# Nanobody design against a Brevundimonas LytTR family protein

The target, a LytTR family DNA-binding domain-containing protein: FWLAGERQRRVREPAPPATFEIRDGARRLRVPVRDIVAVSSAGNYVEFRLEDGRRPLMRATLASIEAALGAQGLIRVHRAWVIHPARVTALAPDGSGDWTVQLGDLAVPLSRRFPQALAALRTDAVPEAT

The starting nanobody, numbered sequentially like the target: QVQLQESGGGLVQPGGSLRLSCAASGSGGFFAILGWYRQAPGKQRELVAAIGVLGKAKYADSVKGRFTISRDNAKNTVYLQMNSLKPEDTAVYYCTAVNVRTLKEYWGQGTQVTVSS

Co-folded model of the target and the binder:
């Protein structure tokens, strides 16, 4: 028997903003993921570029950051860079086969070895194939 | 996980306008491509318009100059302004999204647009 209300209430309340804990030794800094503009590798550390200008360091590999933040939409664009694609303001070829990604005032390389990232930032990823 | 919900469809006279909206919900992250496809009865589904992260848009020839796609990256929402509607635009319109990291495609359930006297 069909119960009235097949239209199950879809709980659409906004989820709390996702956060990430940046750990620098004993210091703990929890930031909204939307505030992480980019992350770069720096030896055995990664350096976060936060929207407010802070640049904390964390002992980690960039691969681990890519894995941890990928579900929130951050993408690897270079062996040394992960970026937040909502922060991208421009994309231009650099003349070498690579590209430059602008994230406001920050310029980041996009390597041709990351073709999925290039496709995602251009309209090339449109599902045109029938 | 990811749900796309279309709105704004309906019945309109030839020459009229409609604005479609589609919001993405769930924990799906960010989308490289947001777009609209349509399917009329007995016909294959076809691309109407798509828009990338930077706002570069692509249109089917049949809608160029009449339809405008736009997106709000903060809201993961895509819009289709449809002007100068013709009976040939009658179809179910489907919102689509392509995940920025995985390139996985997501599809909405569709909204009916009918252009008739």
């Amino acid at each position: 028997f069909w119960l009235a209300g097949e239209r199950q209430r879809r709980v659409r309340e906004p989820a709390p903003p996702a956060t990430f804990e940046i750990r620098d030794g004993a210091r703990r800094l929890r930031v909204p993921v939307r505030d992480i503009v980019a992350v770069s590798s720096a030896g055995n550390y990664v350096e976060f570029r936060l929207e407010d200008g802070r640049r904390p360091l964390m002992r980690a590999t960039l691969a681990s950051i890519e894995a941890a933040l990928g579900a929130q939409g951050l993408i690897r664009v270079h062996r040394a860079w992960v970026i937040h694609p909502a922060r991208v303001t421009a994309l231009a070829p650099d003349g070498s086969g690579d590209w430059t990604v602008q994230l406001g005032d920050l310029a980041v390389p996009l390597s041709r070895r990351f073709p999925q990232a290039l496709a995602a930032l251009r309209t090339d990823a449109v599902p045109e194939a029938t | 996980q990811v749900q796309l919900q279309e709105s704004g469809g309906g019945l309109v006279q030839p020459g009229g306008s409609l604005r479609l909206s589609c919001a993405a919900s769930g924990s799906g992250g960010f989308f490289a491509i947001l777009g609209w496809y349509r399917q009329a009865p007995g016909k294959q589904r076809e691309l109407v318009a798509a828009i990338g992260v930077l706002g570069k848009a692509k249109y089917a020839d049949s809608v160029k100059g009449r339809f405008t796609i736009s997106r709000d990256n903060a809201k993961n929402t895509v819009y289709l302004q449809m002007n100068s509607l013709k009976p040939e635009d009658t179809a179910v319109y489907y919102c689509t999204a392509v995940n920025v990291r995985t390139l996985k495609e997501y599809w909405g359930q569709g909204t009916q647009v009918t252009v008739s006297s």

All structures and binding changes here are computed predictions, not laboratory measurements.

## The nanobody's binding loops

The starting nanobody is the initial working design. Changing its glycine 29 to threonine and lysine 58 to histidine gives a mutant predicted to associate less readily. Gly29 in CDR1 only grazes the target's Ala71 to Gly73, and Lys58 in CDR2 has no steady partner. The mutant has no reliable pose, and these sparse contacts do not explain why.

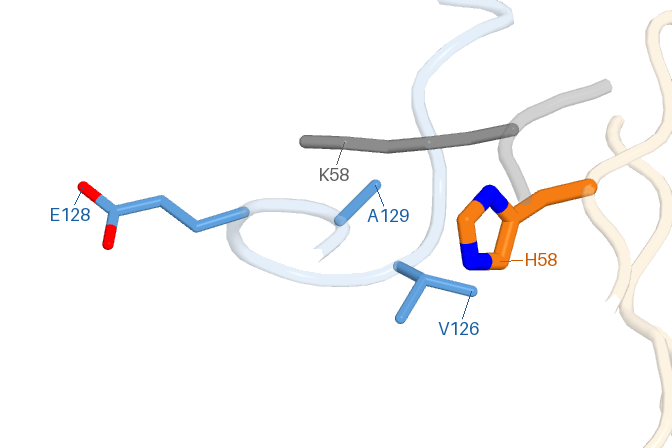
Lysine 58 to histidine, with the old side chain gray, the new one orange, and target Val126, Glu128 and Ala129 blue. Dashes in these pictures mark polar contacts in a single prediction; the text follows the consensus of the predictions, so the two can differ.

Phenylalanine 30 to isoleucine, leucine 54 to isoleucine and valine 98 to isoleucine are together predicted to be strongly affinity-reducing. The original side chains rest on the target's Pro85 and Ala86, Val88 to Leu91, and Pro127, respectively. No dependable pose remains, suggesting that hydrophobic character alone cannot replace shape.

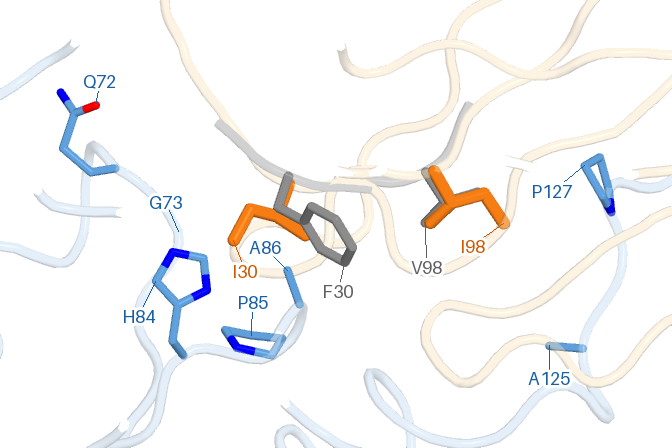
Phenylalanine 30 and valine 98 to isoleucine, with target Pro85, Ala86 and Pro127.

In models of the complex, phenylalanine 30 to tyrosine with valine 100 to isoleucine binds less favorably. Both original residues touch the target's Pro85, so an added hydroxyl or methyl group may crowd it, though the new pose is uncertain.

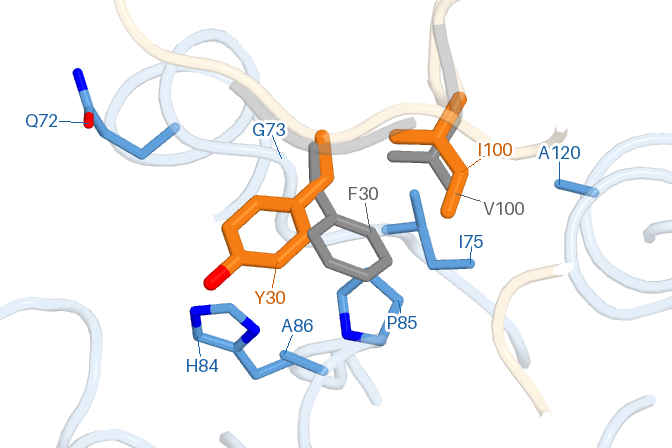
Phenylalanine 30 to tyrosine and valine 100 to isoleucine, with target Gly73, Pro85 and Ala86.

## CDR3 beside the target's Gly70

Glycine 26 to proline, valine 100 to glycine and arginine 101 to serine yield a much tighter predicted binder, which becomes the working design. In CDR3, Ser101 trades arginine's hydrogen bond to the target's Gly70 backbone for one to the Leu74 backbone, and lies against target Gly70 and Ile75. Gly100 gives up valine's packing on target Gly73 and Pro85, while Pro26 merely brushes target Ala15.

The pose shifts: Phe30 gains a backbone hydrogen bond with the target's Gln72 and packing on its His84, and Val53 meets its Pro85. A slimmer CDR3 may permit this seating.

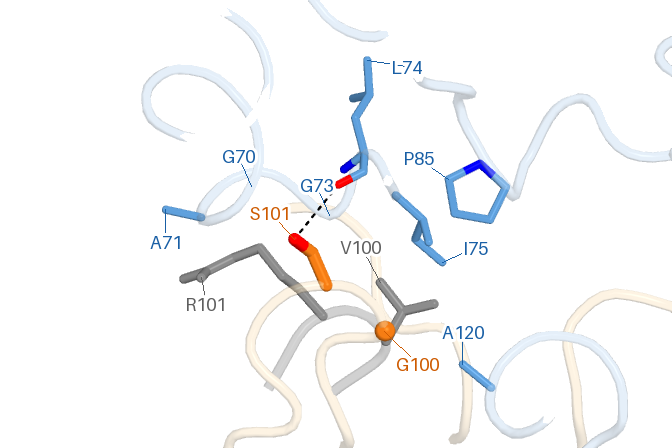
Arginine 101 to serine and valine 100 to glycine, with target Gly70, Leu74 and Ile75.

With glycine 52 to histidine and serine 101 to isoleucine, predicted binding is much weaker, and the pose is unresolved. Isoleucine cannot make serine's side-chain hydrogen bonds, and histidine adds bulk where Gly52 skims the target's Thr123.

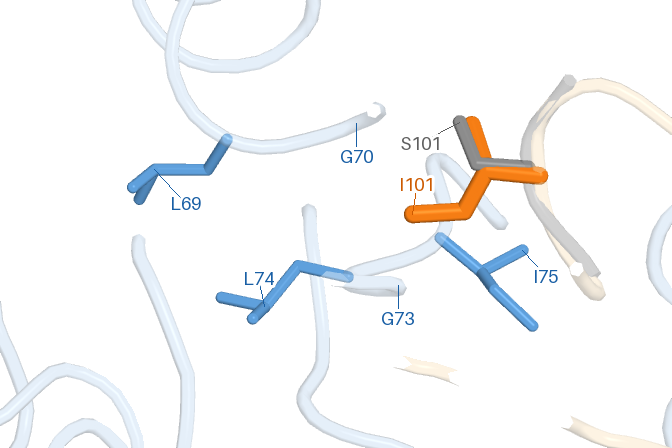
Serine 101 to isoleucine, overlaid on the earlier pose, with target Gly70, Leu74 and Ile75.

For proline 26 to glycine, isoleucine 33 to alanine and serine 101 to asparagine, the prediction is a large loss of affinity, with no reliable pose. Alanine probably forfeits Ile33's packing on the target's Thr123 and Ala125, and asparagine may not fit serine's place.

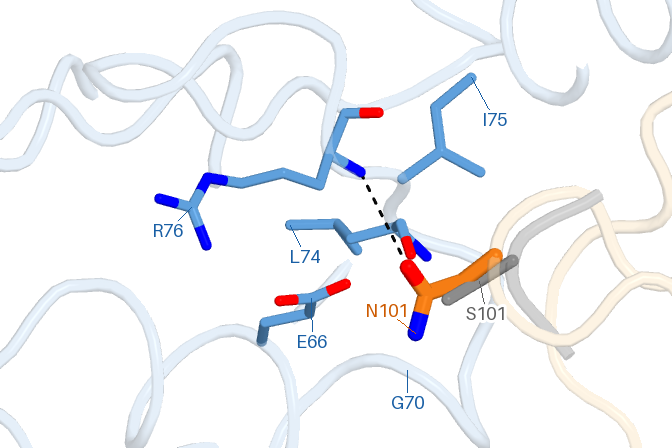
Serine 101 to asparagine, with target Gly70, Leu74 and Ile75.

## CDR1, CDR2 and the target's tail

The mutant combining isoleucine 33 to tyrosine and leucine 54 to alanine is expected to associate far less readily. Its placement is uncertain. Tyrosine may be too large beside the target's Thr123, while alanine likely falls short of Leu54's partners, target Val88 and Thr89.

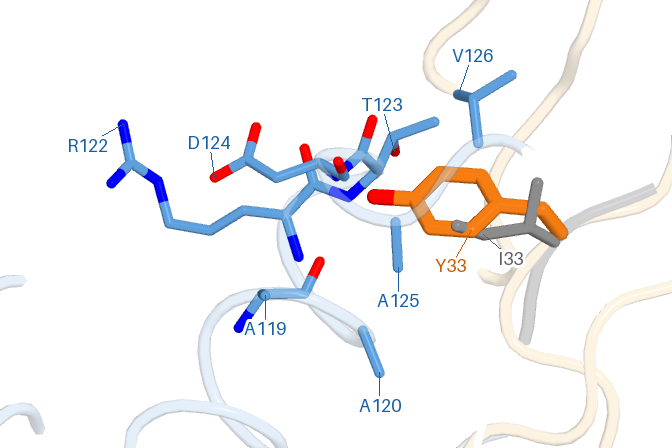
Isoleucine 33 to tyrosine, overlaid on the earlier pose, with target Thr123, Ala125 and Val126.

Serine 27 to threonine, glycine 29 to leucine and valine 53 to threonine are predicted to reduce affinity sharply. Thr27 only grazes the target, Leu29 gains packing on target Gln72, and Thr53 keeps target Pro85 while adding Leu121. Leu54, however, loses target Thr89. A hydroxyl in the nonpolar setting of position 53 may be costly, but the contacts hardly explain so large a drop.

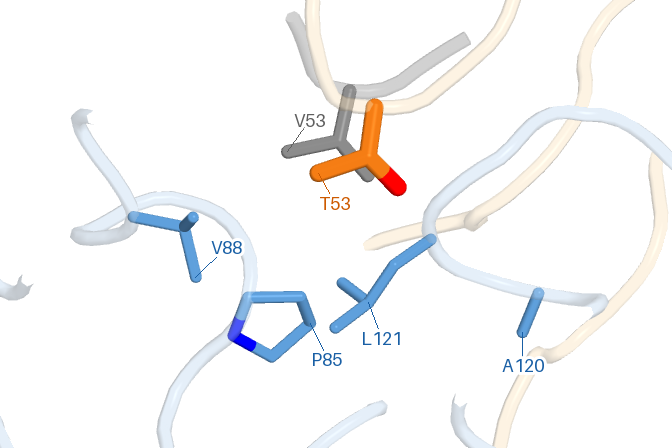
Valine 53 to threonine, with target Pro85, Val88 and Leu121.

In the modelled complex, lysine 56 to asparagine with valine 98 to isoleucine binds more favorably, and both changes are carried forward. Asn56 hydrogen-bonds to the target's Thr123, which lysine only brushed, while Ile98 loosens the contact with target Pro127. The target's C-terminal tail changes partners: Tyr37 and Glu105 of the nanobody lose packing on it, but target Glu128 gains a backbone hydrogen bond with Leu47 and a salt bridge with Lys58. These new bonds may outweigh the lost packing.

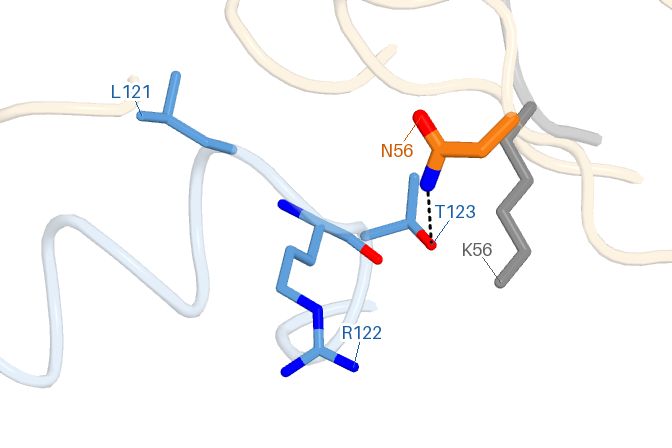
Lysine 56 to asparagine, with target Leu121, Arg122 and Thr123.

## Position 101 and the surrounding loops

Proline 26 to glycine and serine 101 to glycine make a tighter predicted binder, the new working design. Gly26 still brushes the target's Ala15, and Gly101 gives up serine's hydrogen bond, only skimming target Gly70 and Gly73 to Ile75. Framework residues Ser25 and Arg45 gain hydrogen bonds to target Arg12 and Thr130, respectively, while the Asn56 hydrogen bond and Lys58 salt bridge disappear. The benefit may lie in overall seating rather than in any one contact.

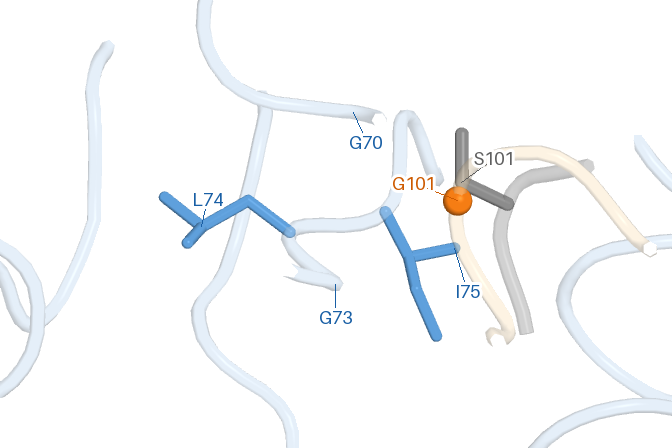
Serine 101 to glycine, with target Gly70, Gly73, Leu74 and Ile75.

With isoleucine 33 to tyrosine, isoleucine 51 to threonine and glycine 52 to aspartate, computed binding is far weaker and no clear pose emerges. Ile33 fits against the target's Ala120 and Val126, and Ile51 and Gly52 skim its Thr123. There may be little room for a ring or a charge.

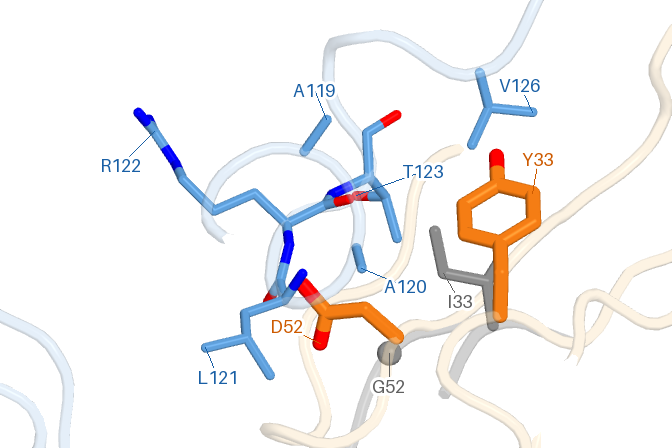
Isoleucine 33 to tyrosine and glycine 52 to aspartate, overlaid on the earlier pose, with target Ala120, Thr123 and Val126.

For leucine 34 to methionine, leucine 54 to isoleucine and glycine 101 to leucine, a large loss of affinity is predicted, without a dependable pose. Leu34 has no steady target contact. Branching nearer the backbone at 54 could disturb packing on the target's Val88 to Ala90, or leucine could crowd position 101.

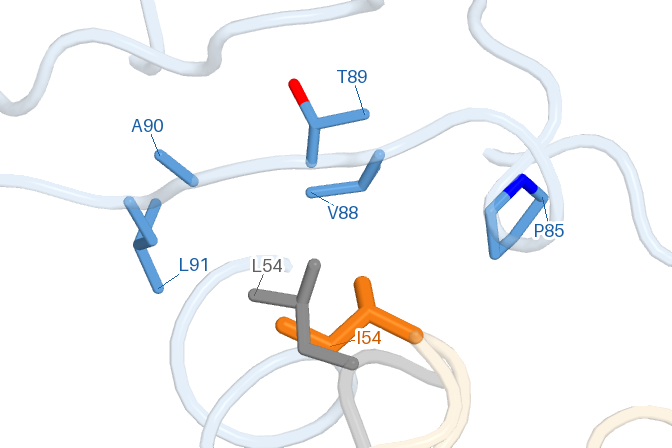
Leucine 54 to isoleucine, with target Val88 to Leu91.

The mutant carrying glycine 26 to lysine, glycine 101 to aspartate and leucine 103 to phenylalanine is expected to associate much less readily. Its pose is unresolved. Aspartate may face the target's backbone carbonyls near Gly70, and phenylalanine may upset Leu103's packing on target Gln116. Position 26 had little contact to lose.

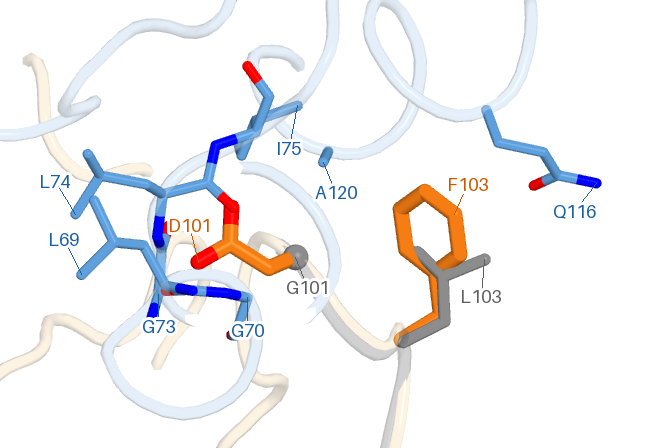
Leucine 103 to phenylalanine and glycine 101 to aspartate, overlaid on the earlier pose, with target Gly70, Leu74 and Gln116.

Asparagine 56 to arginine with glycine 101 to arginine is strongly affinity-reducing in the prediction, leaving no reliable pose. Arg101 was accommodated in the starting design but may not fit the shifted arrangement. Arg56 would also bring positive charge near the target's Arg122.

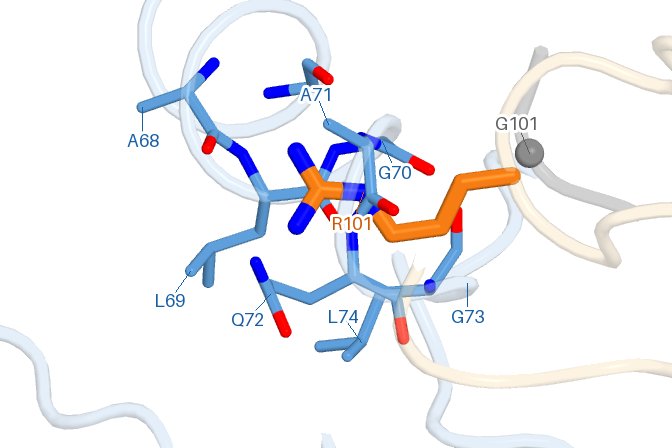
Glycine 101 to arginine, overlaid on the earlier pose, with target Gly70, Gly73 and Leu74.

## CDR2 along the target's strand

In the modelled complex, glycine 29 to glutamine with leucine 54 to phenylalanine binds about as favorably as the working design, which is retained. Gln29 packs on the target's Gln72, and Phe54 keeps target Val88 and Thr89 while exchanging Ala90 for Leu91. The Lys58 salt bridge returns, but Ser25 loses target Arg12 and Ala32 loses target Ala120, so gains and losses seem to cancel.

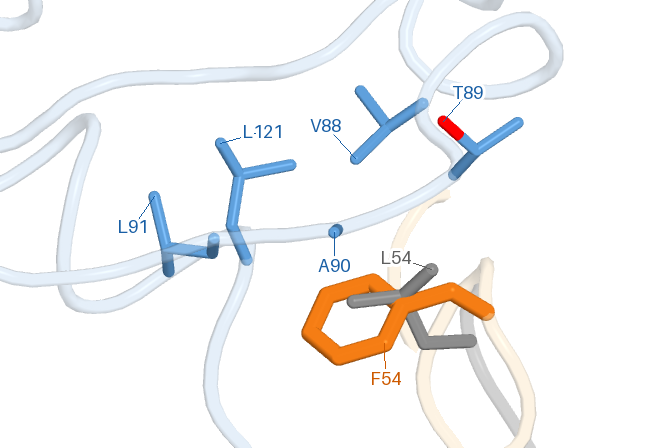
Leucine 54 to phenylalanine, with target Val88 to Leu91.

Glycine 29 to aspartate and leucine 54 to valine give a looser predicted binder. Asp29 adds no firm contact, and the shorter Val54 no longer reaches the target's Ala90. Despite some new CDR2 packing, Ala32 loses target Ala120 and Asn99 loses its hydrogen bond to target Gly70, which may account for the decline.

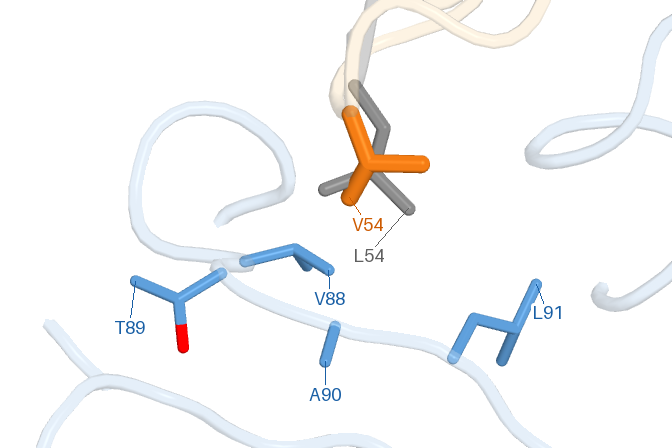
Leucine 54 to valine, with target Val88, Thr89 and Ala90.

With glycine 52 to leucine and glycine 101 to alanine, predicted binding is much weaker and the pose uncertain. Since serine was tolerated at 101, leucine crowding the target's Thr123 seems the likelier cause, although this pair cannot settle it.

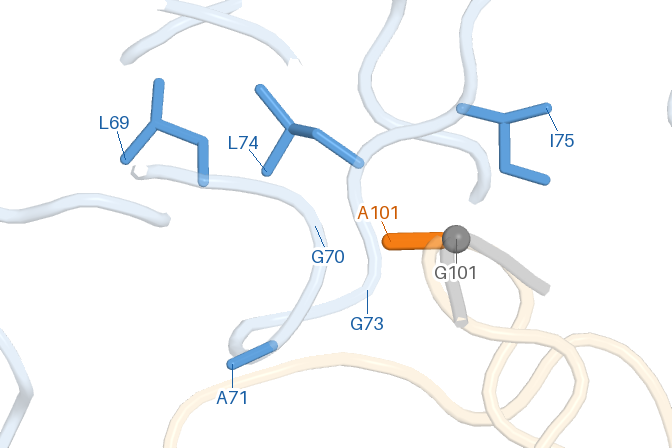
Glycine 101 to alanine, overlaid on the earlier pose, with target Gly70, Gly73 and Leu74.

## What the target asks of a binder

The best design overall: QVQLQESGGGLVQPGGSLRLSCAASGSGGFFAILGWYRQAPGKQRELVAAIGVLGNAKYADSVKGRFTISRDNAKNTVYLQMNSLKPEDTAVYYCTAINGGTLKEYWGQGTQVTVSS

It carries lysine 56 to asparagine, valine 98 to isoleucine, valine 100 to glycine and arginine 101 to glycine. Its interface is modelled with confidence, and its predicted binding is far stronger than the starting nanobody's.

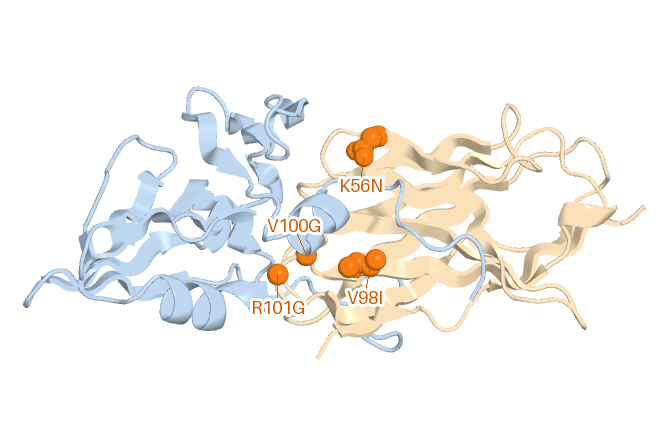
The final complex, with the target pale blue, the nanobody pale orange and side chains that differ from the start as orange spheres.

Because changes always came in groups, preferences at single positions are inferences. The predictions favor nonpolar side chains of suitable shape: Phe30 on the target's His84 to Ala86, Ile33 on its Ala120 and Val126, Val53 on its Pro85, and leucine or phenylalanine at 54 along its strand. They favor a compact CDR3, with glycine at 100 and glycine or serine at 101, while Asn99 bonds to the target's Gly70 and Ala71 backbone. Nanobody residues Tyr37, Arg45, Leu47 and Lys58 hold the target's tail through hydrogen bonds, largely to its backbone, and Gln3 and Ser25 engage its Arg12.

The predictions argue against bulk or charge at 101, any replacement tried for Gly52, alanine or tyrosine at 33, and short or beta-branched side chains at 54.